# Minibinder mutations against a nuclear transport factor 2 family protein

The starting design was a 67-residue, three-helix minibinder modelled against a nuclear transport factor 2 family protein from a Betaproteobacteria bacterium.

Target sequence: MEEGMVKRFLFFAALAAIAAPGHAATMEDEVRAVFDKYIAIQNAHDLKSMRSILADSPDLLWISRGKPIWGREAALKNIEERYKGTWRIDVDKKELRVISVSRRVAQVYAPTQLTVGEPGVEPARNRVYINLMMVKKPEGWQIVSILPILVPPQ

Starting binder: MSEEEIERLFRQLIIAQRILALIEAAKDSDDEDDEEDLKYYIKQFGTDNPRDALEKILNEDGDIDLF

Structure prediction before any mutation:
């Protein structure tokens, strides 16, 4: 007990110094955690979890197939259609960037490969740069817009 | 459309995204910094209607490769 207690106490003291960075952790760490969750939700085709990370705002924007989709529920209805077929996002984590727009507004720039196909159709791979905006709300960081830019081959 | 025009349009779309996000942040905040950031971006962008600007780009320049 004594030896284990001393080691745990020293561990907690060191963790407390690091834990201050946990609450003083940069916007980047918090935003990246939500973005990783977004990607996992997308790859699981999990509409329920997607609803929880999208802002409930009539001004929420998801650009899909060149069209602006406004509002969380319309965006969820649109992505539900994609989930009926092949839909997978693989992120180039080395090139992912978090940009502070303001104290409560962040942009994620993420080069990805999007694999997409209708049910029963051989899927295609596309290079897509995701530009995604988040706002820090009392309940945490939430996604307020998603702009996928298609990168032509070459 | 030239490569330079395409890049300009994408920058405008991203700036419109930032303005929309700043508006959303300002909805539930009394923080003067949030309002000053919004004013700065609107002034730099040259419009106070980012939704209309974004829809014009998407509707008029349908050759922009968006997924």
């Amino acid at each position: 007990m004594e030896e284990g207690m001393v080691k745990r106490f020293l561990f907690f003291a060191a963790l407390a110094a690091i834990a201050a960075p946990g609450h003083a952790a940069t916007m980047e760490d918090e935003v990246r955690a939500v973005f990783d969750k977004y990607i996992a939700i997308q790859n699981a085709h999990d509409l329920k979890s997607m609803r929880s990370i999208l802002a409930d705002s009539p001004d929420l924007l998801w650009i899909s197939r060149g069209k602006p989709i406004w509002g969380r529920e319309a965006a969820l209805k649109n992505i539900e259609e994609r989930y009926k077929g092949t839909w997978r996002i693989d992120v180039d984590k080395k090139e992912l960037r978090v940009i502070s727009v303001s104290r409560r507004v962040a942009q994620v720039y993420a080069p990805t490969q999007l694999t997409v196909g209708e049910p029963g159709v051989e899927p295609a791979r596309n290079r897509v740069y995701i530009n995604l905006m988040m706002v820090k709300k009392p309940e945490g960081w939430q996604i307020v817009s998603i702009l996928p830019i298609l990168v032509p081959p070459q | 459309m030239s490569e330079e025009e395409i890049e300009r349009l994408f920058r405008q779309l991203i700036i419109a995204q930032r303005i929309l996000a700043l508006i959303e942040a300002a909805k539930d905040s009394d923080d003067e910094d949030d309002e000053e950031d919004l004013k700065y971006y609107i002034k730099q962008f040259g419009t106070d209607n980012p939704r209309d600007a974004l829809e014009k780009i998407l509707n008029e320049d349908g050759d922009i490769d968006l997924f």

The binder's first helix lay across the target's strands, with Gln17, Arg18 and Ala21 against target Met133. Acidic residues around the start of the second helix paired with target Arg103 and Arg104. The third helix covered target Leu61, Ile63 and Trp70, and the tail ran alongside target Leu147 to Leu150.

Every structure and binding effect described here came from computation, not experiment. Each mutant was built on and compared with the reference, the best design up to that point. Mutated positions always belong to the binder.

## 1. R18F + L22F + L54W

With R18F + L22F + L54W included, the binder was predicted to fall far short of the reference. Arg18 had hydrogen-bonded to target Gln107, Leu22 had touched target Val101 and Val105, and Leu54 had rested on target Leu61 and Ile63. The mutant could not be placed reliably. Three aromatic rings may have crowded the interface, but none could be blamed individually.

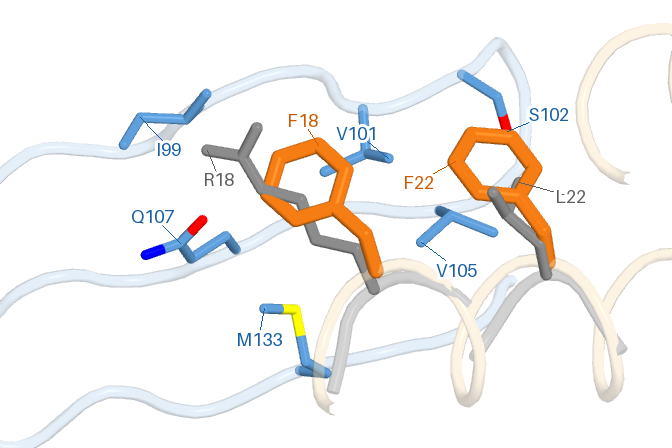
R18F and L22F laid onto the earlier pose near target Val101, Val105 and Gln107, with old side chains gray, new ones orange and target residues blue. Only one of the repeated predictions is pictured each time, with dashes for its possible hydrogen bonds; the text follows the consensus of the predictions, so the two can differ.

## 2. F67V

F67V moved predicted binding in neither direction. The terminal phenylalanine had reached target Trp87, Leu114, Val116, Asn126, Val128 and Pro148. Valine retained Leu114 and Val128, added target Leu150 and kept a backbone hydrogen bond to target Arg65. The large ring appeared dispensable.

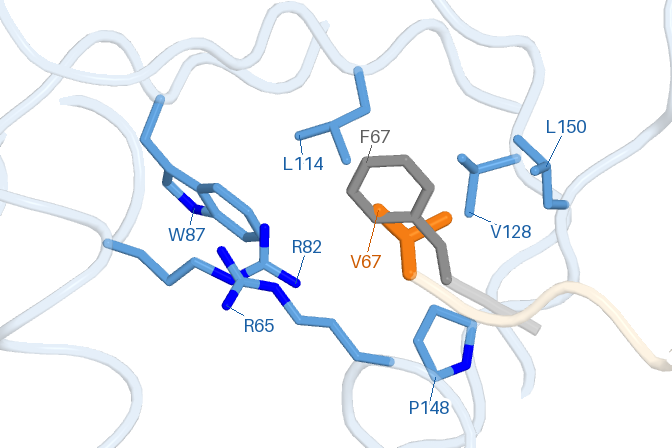
F67V among target Arg65, Trp87, Leu114, Val128 and Leu150.

## 3. D31E

The computed verdict on D31E was an equivalent binder. Asp31, in a loop, had formed a salt bridge with target Arg103, which the longer glutamate only grazed. That pairing seemed to contribute little, although the negative charge remained nearby.

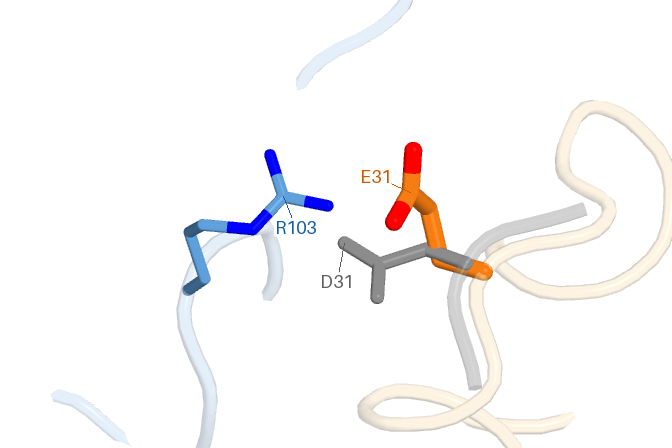
D31E beside target Arg103, with the old binder laid onto the new pose.

## 4. E32P

Predicted binding after E32P was better than that of the reference, and this mutant took its place. Neither residue made lasting contact with the target, so contacts did not explain the gain. Proline often suits the first turn of a helix and may have steadied the second helix here.

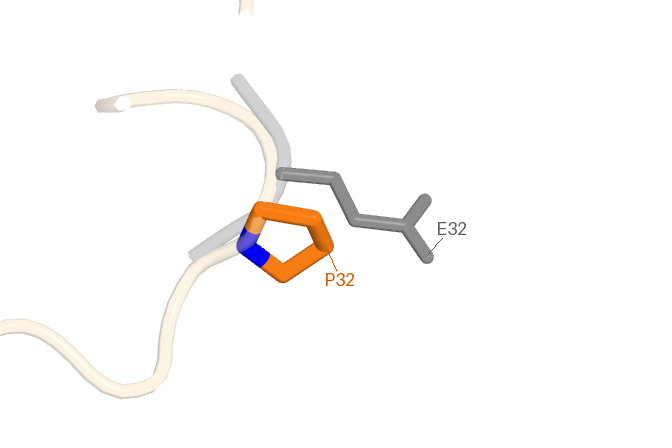
E32P, with no target residue close enough to be drawn.

## 5. I14Q

The modelled interaction between the target and the I14Q mutant suffered. Ile14, on the first helix, had leaned against target Asn131, whereas glutamine lay against target Phe12 instead. A branched, nonpolar side chain probably filled the original site better than a flexible amide.

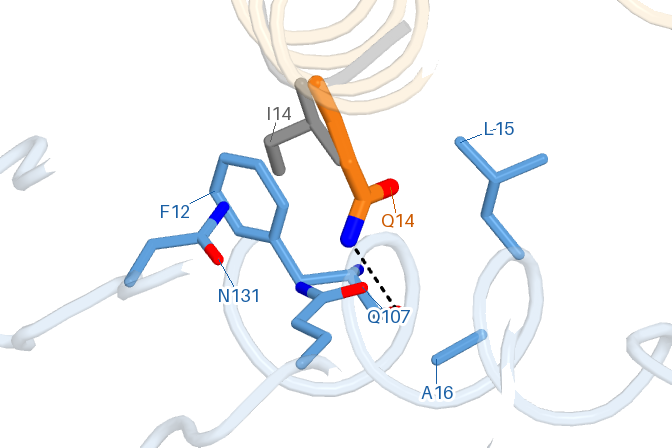
I14Q near target Phe12 and Asn131, with the old binder laid onto the new pose.

## 6. E55H

The sequence containing E55H was predicted to bind more loosely. Glu55, on the third helix, had both hydrogen-bonded to and rested against target Trp70, and histidine kept only the bond. Glutamate's charge may have made it the better acceptor for the indole NH, though the contacts left the cause uncertain.

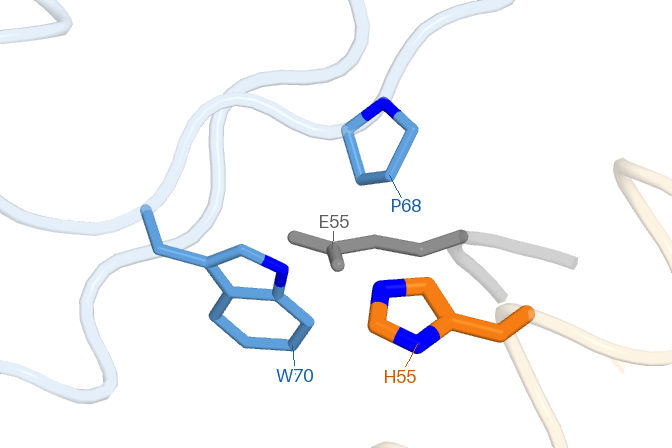
E55H beside target Pro68 and Trp70.

## 7. D65V

Carrying D65V, the binder was expected to outbind the reference, and it became the new one. Asp65 had run along target Leu150, paired backbone to backbone. Valine settled against target Ile63, Leu147 and Pro148, with a backbone hydrogen bond to target Gly66. Binder Phe10 and Leu13 also gained contact with Leu147. Removing a charge probably let the tail join this hydrophobic cluster.

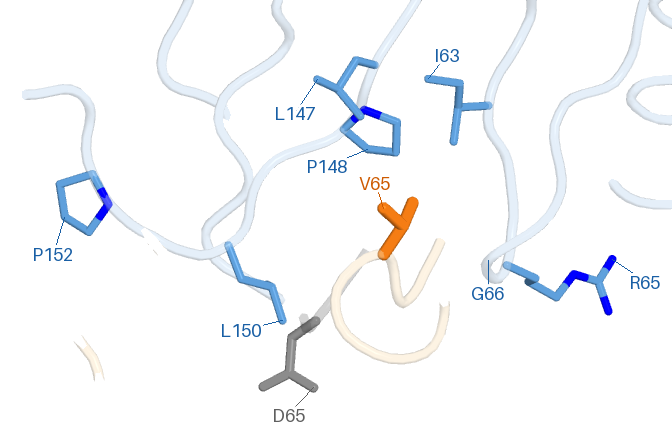
D65V among target Ile63, Gly66, Leu147, Pro148 and Leu150.

## 8. L13Y + I14S + R51L

L13Y + I14S + R51L sent predicted binding sharply downward. Tyr13 extended from target Leu147 to Ile149, and Ser14 traded nonpolar packing for hydrogen bonds to target Gln107 and Asn131. Leu51 stayed on target Trp70 but could not form arginine's salt bridge to target Asp59. The pose shifted, and binder Phe10 left Leu147 and Ile149. The damage could not be assigned to one mutation.

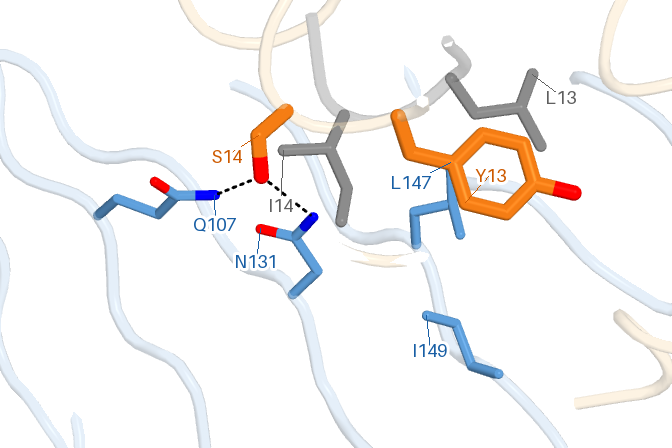
I14S and L13Y near target Gln107, Asn131, Leu147 and Ile149.

## 9. L66P

The L66P mutant was judged an equivalent binder in the prediction. Proline touched target Leu150 just as leucine had, while binder Phe67 lost contact with target Pro148. The tail apparently tolerated a more rigid backbone here, but the mutation was not kept.

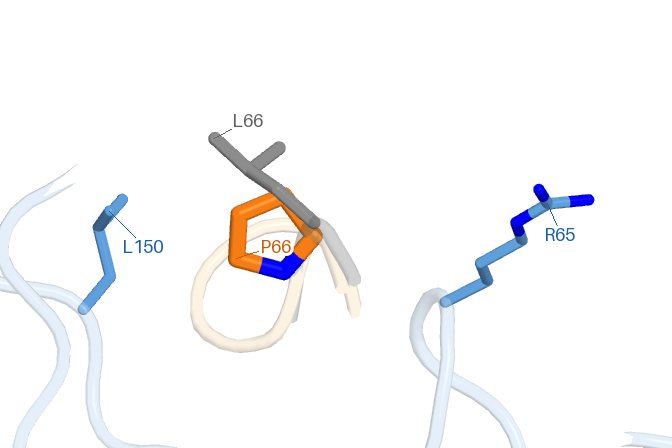
L66P beside target Arg65 and Leu150.

## 10. Y41E

Computed binding after Y41E was far worse than that of the reference. Tyr41, on the second helix, had lain against target Val101, and glutamate found no stable partner. The pose moved, separating binder Leu22 from Val101 and binder Asp37 from target Ser102. The ring may have supported the binder's own helix packing, which a charged side chain would do poorly.

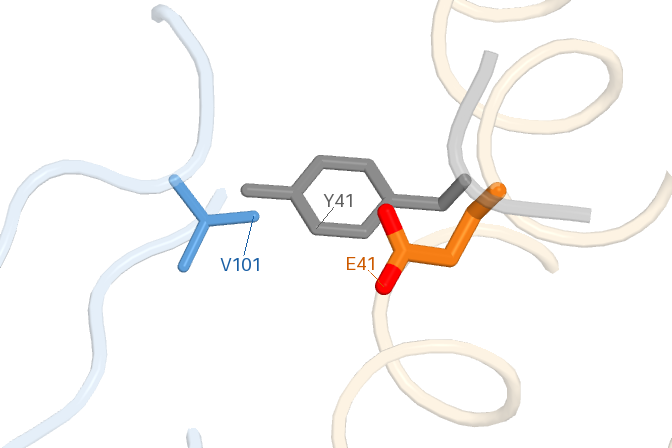
Y41E near target Val101.

## 11. F10M + D31W + L58Y

With F10M + D31W + L58Y, the predicted interaction suffered badly. Met10 held target Ile149 but lost Leu147, and Trp31 exchanged the salt bridge to target Arg103 for contact with Arg104. Tyr58 added target Gly66 to leucine's partners, Ile63 and Pro68, while binder Leu54 came away from target Leu61 and Ile63. Tyrosine might have lifted the third helix, but its effect was not isolated.

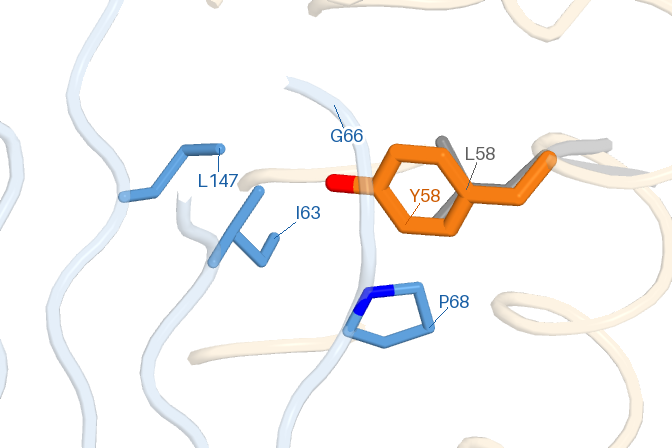
L58Y near target Ile63, Gly66 and Pro68, with the old binder laid onto the new pose.

## 12. L20V

The sequence containing L20V bound with essentially unchanged tightness in the model. Both side chains reached target Trp70 from the first helix, suggesting that a smaller aliphatic residue sufficed. Binder Glu55 shifted its packing from Trp70 to target Pro68 without evident cost.

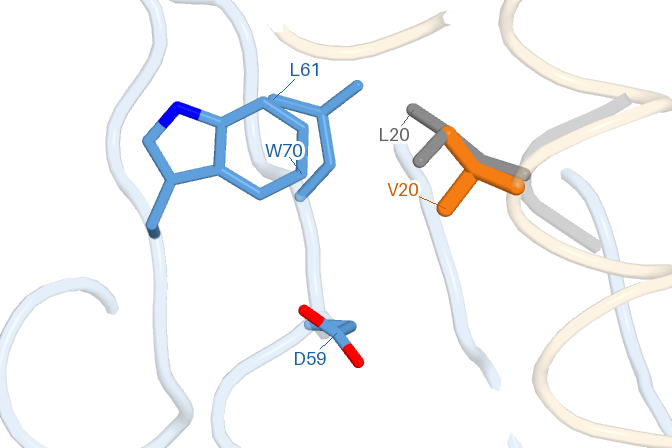
L20V near target Asp59, Leu61 and Trp70.

## 13. I6R

With I6R in place, the binder was predicted to track the reference closely. Ile6, early in the first helix, had only brushed target Val151. Arginine hydrogen-bonded to the backbone of target Leu150 and touched Pro152, but such peripheral contacts may have been too exposed to matter.

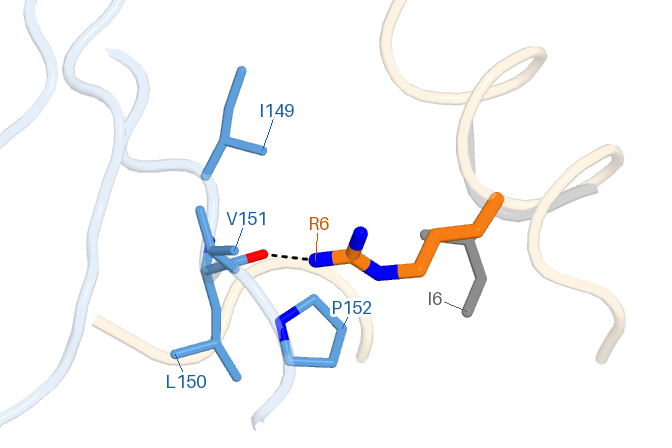
I6R beside target Leu150, Val151 and Pro152.

## 14. R51K

R51K left predicted binding level. Lysine preserved both the salt bridge to target Asp59 and the contact with target Trp70. A positive charge on a long side chain seemed to be enough at this third-helix position.

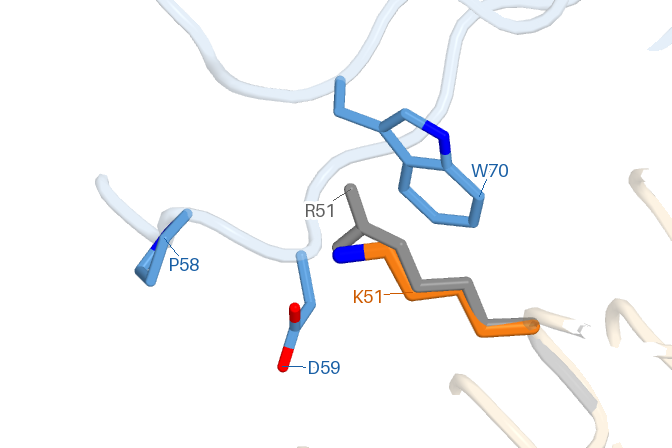
R51K beside target Asp59 and Trp70.

## 15. L54V + L66P + F67V

The computed verdict on L54V + L66P + F67V was an improved binder, which became the reference. Val54 kept target Leu61 and exchanged Ile63 for Trp70, while Pro66 stayed on target Leu150. Val67 shed much of the ring's packing but retained target Leu114 and Pro148, plus backbone hydrogen bonds to target Ser64 and Arg82. Each tail mutation had been neutral alone in earlier backgrounds, pointing to L54V or a combined effect, but L54V was never tested singly.

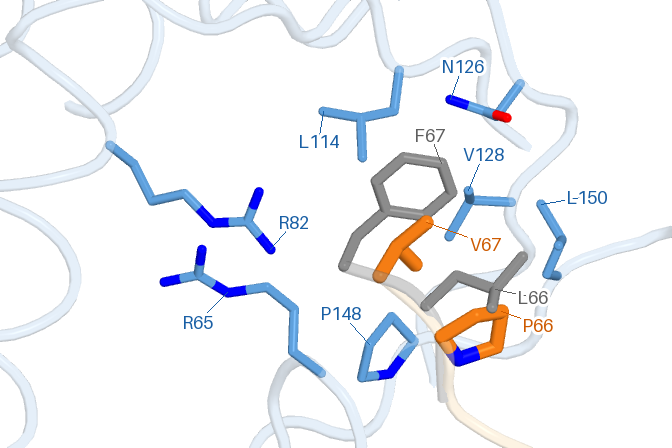
F67V and L66P among target Arg82, Leu114, Pro148 and Leu150.

## 16. I6R

Predicted binding after I6R, now on the updated reference, was on par with that design. Isoleucine had no persistent target contact, and arginine again reached the backbone of target Leu150 and touched Pro152. The repeat suggested that contacts at this edge added little.

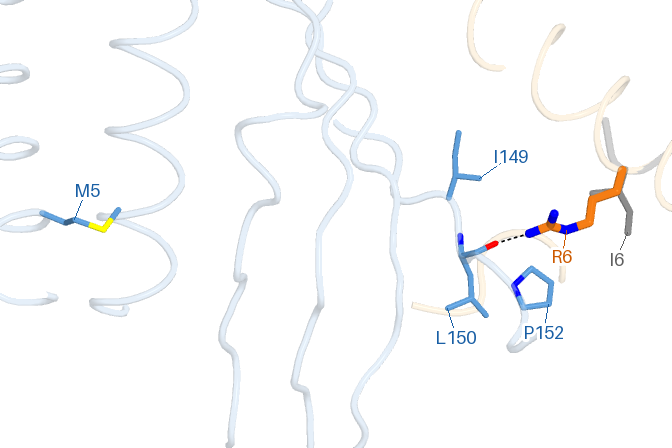
I6R near target Met5, Leu150 and Pro152.

## 17. V54Y

The modelled interaction with the V54Y mutant suffered severely. Tyrosine kept target Leu61 and Trp70 and added Ile63, but neighboring contacts gave way. Binder Val65 left Ile63, Phe10 left target Leu147, and Gln17 lost a hydrogen bond to target Asn131. The ring was probably too large for a site that had accepted leucine and valine.

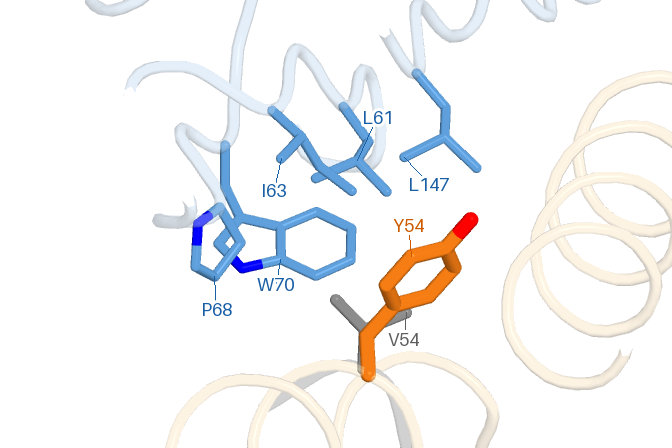
V54Y among target Leu61, Ile63, Trp70 and Leu147.

## 18. D34W + G62H + V65I

The sequence containing D34W + G62H + V65I was predicted to bind far more loosely. Trp34 gave up aspartate's salt bridges to target Arg103 and Arg104 and found no replacement. Gly62 had skimmed target Gly66, whereas histidine made no lasting contact, and Ile65 lost valine's contact with target Leu147. Lost charge pairing, a strained turn into the tail or a poorer fit could each have contributed.

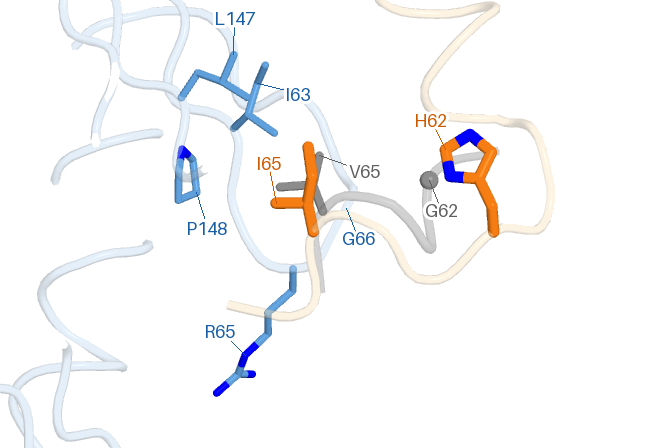
V65I and G62H near target Ile63, Gly66, Leu147 and Pro148.

## What the predictions favored

The best design was mutant 15, carrying E32P + L54V + D65V + L66P + F67V. It had a confidently modelled interface and far better predicted binding than the start.

Final binder: MSEEEIERLFRQLIIAQRILALIEAAKDSDDPDDEEDLKYYIKQFGTDNPRDAVEKILNEDGDIVPV

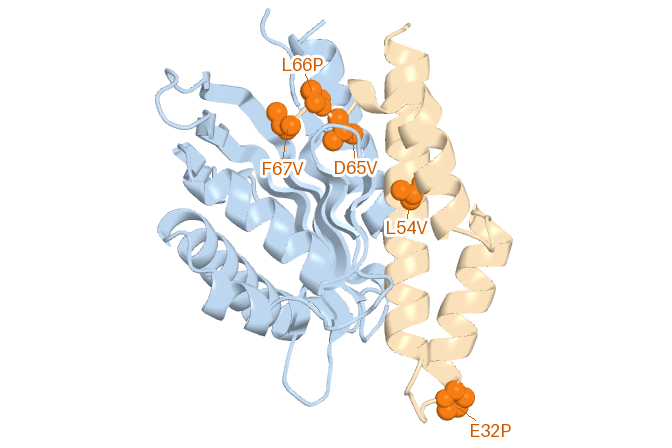
The whole final complex, with the target pale blue, the binder pale orange and side chains that differ from the start as orange spheres.

The predictions favored a close hydrophobic fit over target Leu61, Ile63, Trp70 and Leu147 to Ile149. Binder Phe10, Leu13, Leu20, Leu58 and Val65 supplied it, along with a compact aliphatic residue at 54. Position 65 did better nonpolar than acidic, and position 14 better as isoleucine than as glutamine. Near target Val101, the design retained binder Leu22 and an aromatic ring at 41.

Polar contacts framed this surface. Binder Gln17 bonded to target Asn131 and Ser145, Arg18 to target Gln107, and Glu55 to target Trp70. Binder Glu24 paired with target Lys137, Asp31 and Asp34 with target Arg103 and Arg104, and either basic residue at 51 with target Asp59. Most of these were never tested in isolation. Proline at 32 helped from outside the interface, while positions 6, 20, 66 and 67 tolerated the substitutions tried.

The clearest things to avoid were tyrosine at 54, glutamate at 41, glutamine at 14 and histidine at 55. Every combination that introduced a new aromatic ring also fared much worse, and extra contacts alone did not ensure better predicted binding.